# Designing a minibinder for RNA polymerase sigma-E factor

The target is RNA polymerase sigma-E factor, one of the bacterial proteins that direct RNA polymerase to particular promoters.

Target sequence, which may represent only part of the protein: MSRREREFTAYVAERQVWLRRVAYLLCGDWHRADDLVQATVTQLFVKWRQARAADNVDAYVRTMLVRVYLGEQRGGWMARVRVTADVPDGAVGARDVEAAIDVRAALGAVPPRQRAALVLRYYCDLTNEQAAEVLGCSAGTVKSQTSRGLVALRRAMAVEA

Starting design, a 71-residue minibinder: MSESRKDFDEEEQEILKRAARRIKSGSSDDDDEREELMRDLSRIQEKIKDDPEFSPEYAELVFVLKILLSQ

This is the structural model for those sequences.
């Protein structure tokens, strides 16, 4: 295995937990999240030279993950795959909190682009401007997408209740 | 599948319960409490974000609570 391949493998191994969690929040289901990570890692291998030369490799990879996700929503393999919903909803530490049931259903009701904006803003802690760069839109659009995503999430929570 | 899992500790569980109660009540009377809960949730998120021993459902729960509290 070449030096370049060893560097790539090490990077992915160190970031696997992070990549899978972002993918899970985007996809809402573990199997789809694994497929998204695999697709992203495949594309990252092809572009590894460019990615490792970036000022911020993690930001480059995050952008790639989100853009692969959004591209797949428009008619890619995720749109054609019927996922068996065997999401581990085992014991969450806050078992007294009914939010576990509400949370899964509510997040699934948020449209993909609005969900991506929420993940970038509130999970990745990006500014509107930084999230706009990832999404390829204006900061104002990010602001409106996060606002709409919040409304969708609240409506889903109210129906659950 | 045998899984090595971590759970939220007693303090963290109480933070999650307070956040959920506030969200369900629809209260916005105390902005100081909301800001404190947001800081506490962000701390929990950072703790579990890269830890493979926490299942992804824990990250999802904290994430959604933060969104709902952000107003």
């Amino acid at each position: 295995m070449s030096r370049r391949e060893r560097e790539f493998t090490a990077y992915v191994a160190e970031r696997q937990v992070w990549l899978r969690r972002v993918a899970y929040l985007l996809c809402g289901d573990w199997h789809r999240a694994d497929d998204l990570v695999q697709a992203t890692v495949t594309q990252l291998f092809v572009k590894w030279r460019q990615a490792r030369a970036a000022d911020n490799v993690d930001a480059y990879v995050r952008t790639m993950l989100v853009r692969v996700y959004l591209g797949e929503q428009r008619g890619g393999w995720m749109a054609r795959v019927r996922v068996t919903a065997d999401v581990p909803d085992g014991a969450v530490g806050a078992r007294d909190v009914e939010a576990a049931i509400d949370v899964r259903a509510a997040l699934g009701a948020v449209p993909p682009r609005q969900r991506a904006a929420l993940v970038l803003r509130y999970y990745c802690d990006l500014t509107n401007e930084q999230a706009a760069e990832v999404l390829g839109c204006s900061a104002g659009t990010v602001k409106s997408q996060t606002s709409r995503g919040l409304v969708a999430l609240r409506r889903a929570m109210a129906v659950e209740a | 599948m045998s899984e090595s899992r971590k759970d939220f500790d007693e303090e963290e569980q109480e933070i999650l319960k307070r956040a959920a109660r506030r969200i369900k009540s629809g209260s916005s009377d105390d902005d100081d409490e909301r800001e404190e809960l947001m800081r506490d949730l962000s701390r929990i998120q950072e703790k579990i974000k890269d830890d493979p021993e926490f299942s992804p459902e824990y990250a999802e729960l904290v994430f959604v609570l933060k969104i709902l509290l952000s107003q």

The site is mostly helical. Target residues Y24, L25, V103, L107, L118, Y122, Y123 and L153 provide a largely nonpolar surface, accompanied by the charged R21, D125 and R154. The binder lays helix 3 across it, with F63 and I67 packing extensively, while its backbone around the end of helix 2 hydrogen-bonds to target R21.

All structures and binding outcomes here are computed predictions, not measurements. Each trial makes one or more substitutions in the working design, meaning the best design so far.

## Helix 3 and the nonpolar surface

Trial 1 combines E60Y with L68M and gives a poorer predicted binder. The original E60 lies against target Y24, L25, V103 and L107. Tyrosine keeps these neighbours and adds target R104, hydrogen-bonding to its backbone, while M68 reproduces the leucine's contacts. The contacts do not explain the decline, and neither substitution can be blamed alone. The starting design stays.

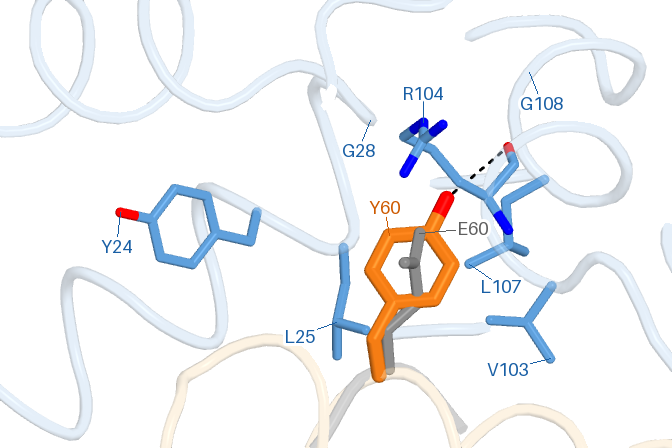
E60Y near target Y24, L25, V103, R104 and L107, with the old side chain in gray, the new one in orange and target residues in blue. Throughout, dashed lines are the polar contacts of just the one model drawn; the text follows the consensus of the predictions, so the two can differ.

Trial 2 makes E60M alone, which outperforms the starting design in silico. Methionine retains the glutamate's packing partners and also reaches target R104. The likely benefit is that a flexible, nonpolar chain replaces a carboxylate, which is costly to strip of water among hydrophobic residues. This becomes the working design.

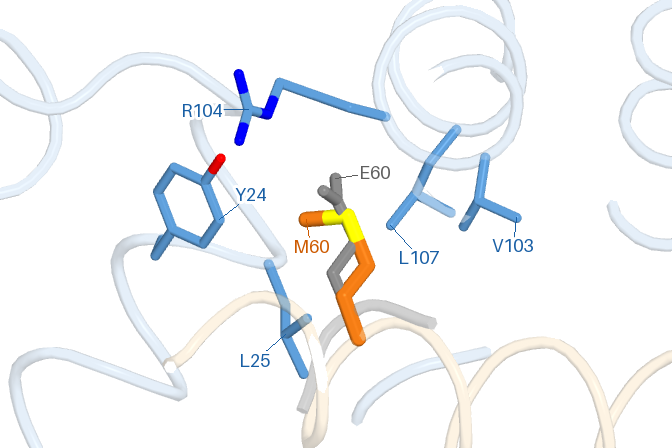
E60M among target Y24, L25, V103, R104 and L107.

Trial 3 pairs P56M with E57D, and the result is far superior by the score. P56 touches target Y24 and W30, and the longer methionine extends that patch to target R21 and L25. Position 57 trades a hydrogen bond and packing with target Y24 for a salt bridge to target R104. Elsewhere, binder M38 and K66 settle against target Y122 and binder S42 hydrogen-bonds to target D125, although helix 3 gives up some other packing. Both fuller nonpolar coverage and the new charge pair may contribute. The two substitutions are carried forward.

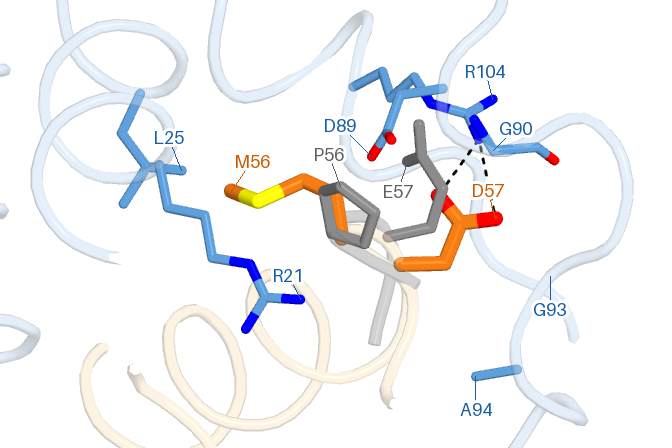
P56M and E57D with target residues including R21, L25 and R104.

## The polar rim and the loop before helix 3

In trial 4, R5E and S42D produce a far poorer predicted binder. Position 5 has no lasting contact with the target in either form. At position 42, aspartate replaces the hydrogen bond to target D125 with a neighbouring negative charge. Binder E46 also ends up near D125, and binder M38 leaves target Y122. Repulsion is a plausible cause, though R5E is not tested separately. The pair is dropped.

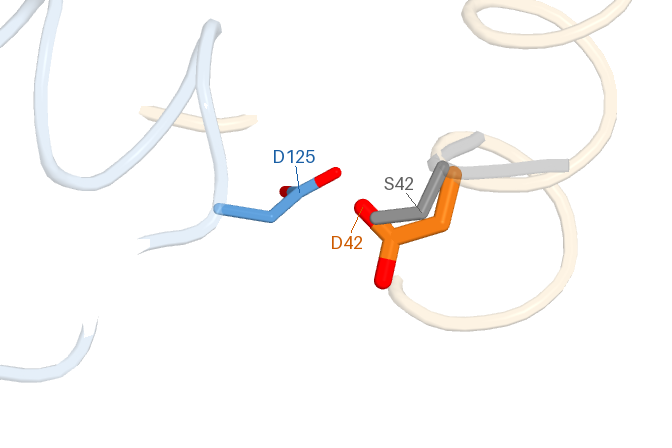
S42D beside target D125.

Trial 5, R5I with D51I, underperforms the working design in silico and is set aside. Position 5 still has no steady partner, and position 51 keeps its hydrogen bond to target R21, which uses the binder's backbone. The contacts offer no explanation, although exposing hydrophobic side chains to water is generally unfavorable.

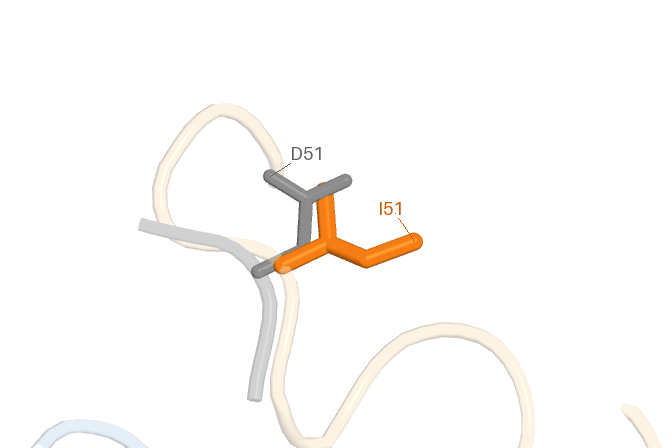
D51I, with no target residue near enough to be drawn.

Trial 6 introduces K49P and K66F and is far inferior by the score. K66 forms a salt bridge with target D125 and both rests against target Y122 and hydrogen-bonds to its backbone. Phenylalanine maintains none of this. Position 49 exchanges packing against target W18 for a backbone hydrogen bond to target R21. The binder also shifts, losing the bonds from its S42 to target D125 and from its D51 to target R21. Removing the K66 anchor probably matters, but proline may also constrain helix 2. Neither substitution is kept.

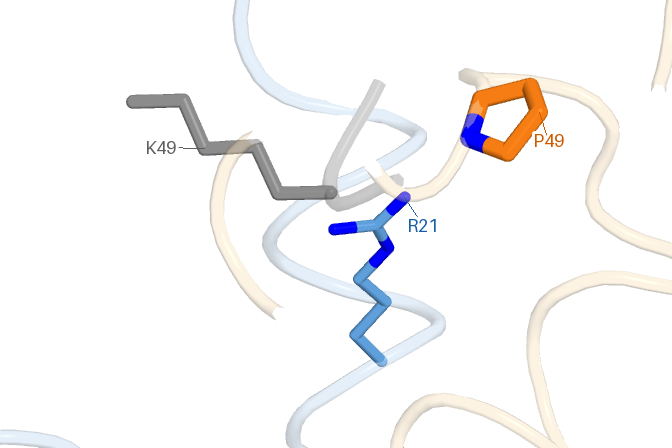
K49P near target R21, with the old binder laid onto the new pose.

With K17M and D50S, trial 7 yields a poorer predicted binder. Position 17 holds no stable contact before or after. D50 only grazes target E14, R15, V17 and W18, and serine has no steady partner. Helix 2 gains hydrogen bonds to the backbone of target Y122 and Y123, but binder S42 loses its bond to target D125 as binder E46 approaches that acid. These costs may outweigh the gains, and the working design stands.

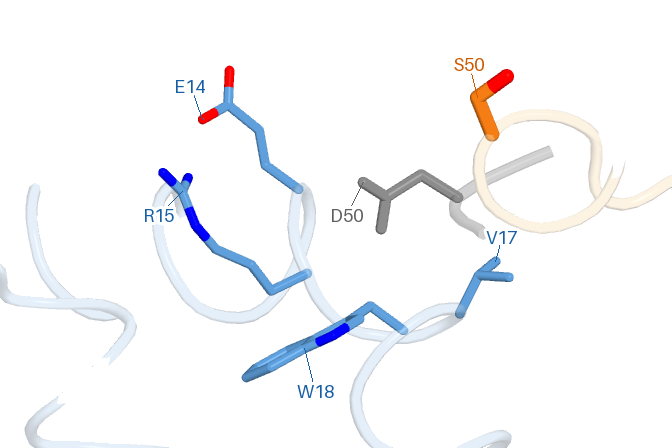
D50S near target E14, R15, V17 and W18.

## The ends of helix 3 and the neighbouring helices

Trial 8 tests L68Q, which is about level with the working design by the score. Glutamine preserves the backbone hydrogen bond to target R154 and the packing against target M157, but no longer packs against R154. The position thus appears to tolerate a polar side chain of sufficient length. With no clear gain, leucine stays.

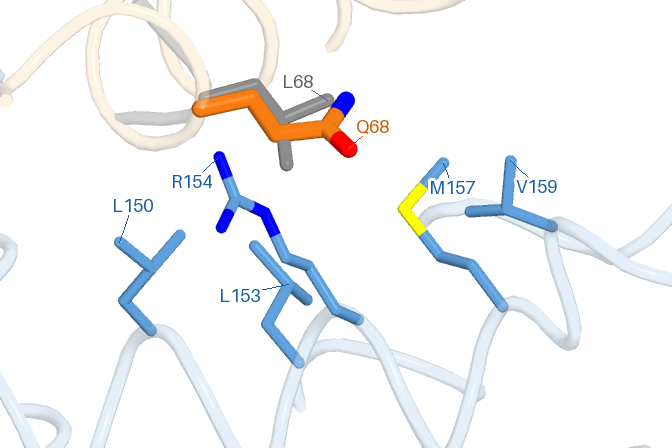
L68Q near target L153, R154 and M157.

Trial 9 brings in L16W and D57M, and the design underperforms in silico. Tryptophan gives position 16 a contact with target D96, while M57 meets target P88 and A100 at the expense of the salt bridge to target R104. The added packing may not repay the lost charge pair, though the bulky tryptophan could carry its own cost. Both are discarded.

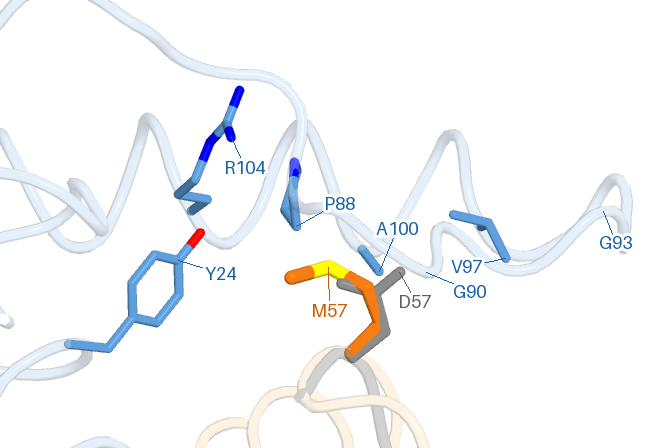
D57M with target residues including P88, A100 and R104.

Q13K, in trial 10, leaves predicted binding essentially unchanged. Neither glutamine nor lysine engages the target consistently from this helix 1 position, so the added charge presumably has little to act on. Q13 is retained.

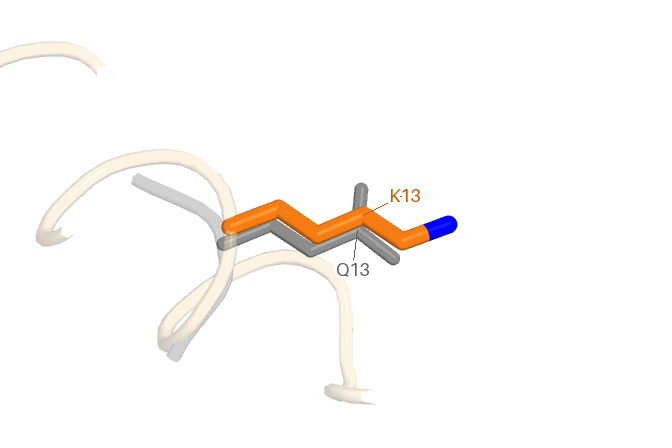
Q13K, with no target residue close enough to appear.

Trial 11 combines K24F with M56Q and makes a far poorer predicted binder. Binder F24 finds new packing against target M157 and V159. Q56 hydrogen-bonds to target R21 and still touches target Y24, but loses the methionine's contacts with target L25 and W30. Several contacts with target Y122 and D125 also disappear. Together with trial 3, this suggests that position 56 favors a long nonpolar side chain, although neither trial isolates it. The working design is unchanged.

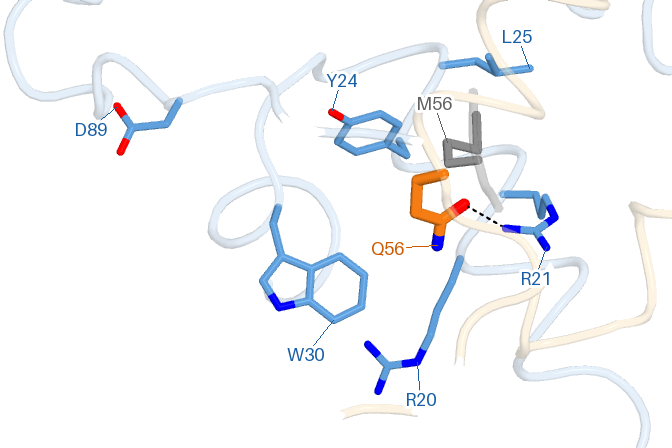
M56Q among target R21, Y24, L25 and W30.

Trial 12, K49E with Y58G, underperforms by a wide margin in silico. K49 rests against target W18, whereas glutamate only skims that region, and glycine removes the faint contact of Y58 with target R95. The binder shifts, and its M56 loses target L25, its M38 target Y122 and its S42 target D125, despite some new contacts along helix 3. A negative charge near target R21 may be unfavorable, and glycine may loosen the helix. Neither is adopted.

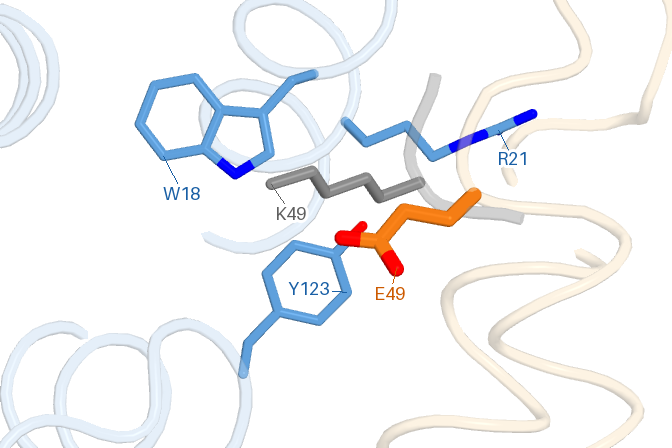
K49E near target W18, R21 and Y123.

Trial 13 makes the single substitution L68N, which is inferior by the score. The backbone hydrogen bond to target R154 survives, but packing against target R154 and M157 is gone. Glutamine, with the same amide on a longer chain, still reaches M157 and is tolerated, so reach seems to matter more here than polarity. L68 remains.

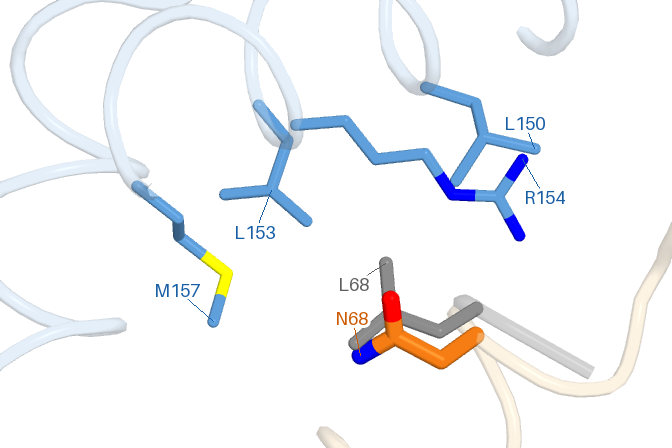
L68N near target L150, L153, R154 and M157.

## Around the target's paired tyrosines and the binder's loop

Trial 14 joins D50N to A59V and gives a better predicted binder. Position 50 stays in only glancing contact with the target. A59 scarcely reaches target Y123, whereas the larger valine sits against it. Binder Q45 and K49 gain hydrogen bonds to the backbone of target Y122 and Y123, respectively. Meanwhile, binder M38, S42 and K49 lose their respective contacts with target Y122, D125 and W18, and binder E46 nears D125.

Much of this rearrangement also occurs in trial 7 without benefit, which points toward the valine's packing, though N50 may contribute. Both substitutions enter the working design.

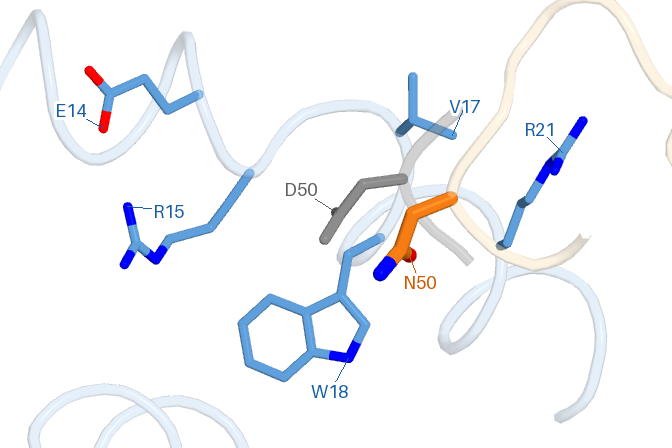
D50N near target V17, W18 and R21.

In trial 15, I67V performs about the same in silico. The shorter valine keeps target L118, Y122 and L153 but loses L150, while binder Q71 gains a backbone hydrogen bond to target R154. A slightly smaller branched side chain appears adequate, but brings no advantage, so I67 stays.

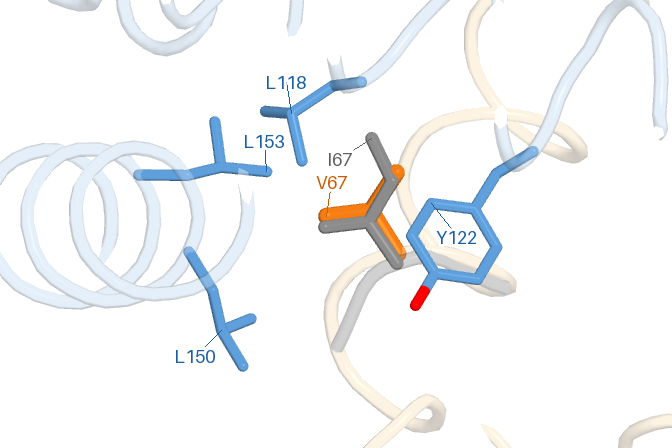
I67V among target L118, Y122, L150 and L153.

Trial 16 pairs N50Q with L61A and proves inferior by the score. Q50 now lies against target W18, while alanine gives up the leucine's slight contact with target V103. Binder M60 loses target Y24, and binder K49 loses its hydrogen bond to target Y123, although binder K66 regains packing against target Y122 and binder E46 moves away from target D125. L61 may help seat helix 3, but the two effects cannot be separated. The pair is not kept.

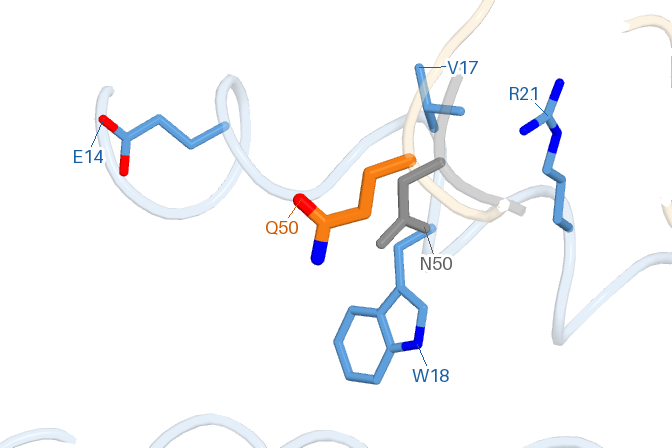
N50Q near target E14, V17, W18 and R21.

## The interface as a whole

The best design is that of trial 14, carrying D50N, P56M, E57D, A59V and E60M. It is a far better predicted binder than the start, and its interface is modelled with confidence.

Final sequence: MSESRKDFDEEEQEILKRAARRIKSGSSDDDDEREELMRDLSRIQEKIKNDPEFSMDYVMLVFVLKILLSQ

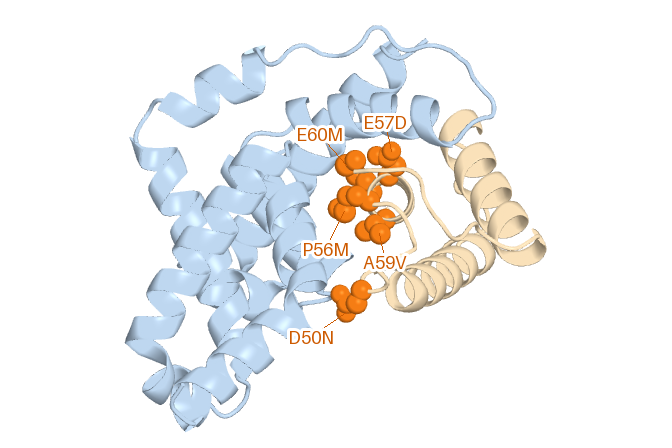
The final complex, with the target in pale blue, the binder in pale orange and side chains that differ from the start as orange spheres.

The predictions favor a continuous nonpolar face on helix 3. Methionines at 56 and 60 cover the region around target Y24 and L25, valine at 59 meets target Y123, and F63, V64 and I67 fill out the hydrophobic patch. Position 67 accepts valine, while 68 appears to need the reach of leucine or glutamine. Among the gains, only E60M is demonstrated on its own.

Around that face, the favored designs keep lysine at 66 for target D125, lysine at 49, and backbone hydrogen bonds from the loop region to target R21. They also carry aspartate at 57, although its salt bridge to target R104 is not a steady feature of the final model. The paired substitutions suggest avoiding an added acid beside target D125, a polar residue at 56, proline or glutamate at 49, loss of K66, and trimming helix 3 to glycine at 58 or alanine at 61.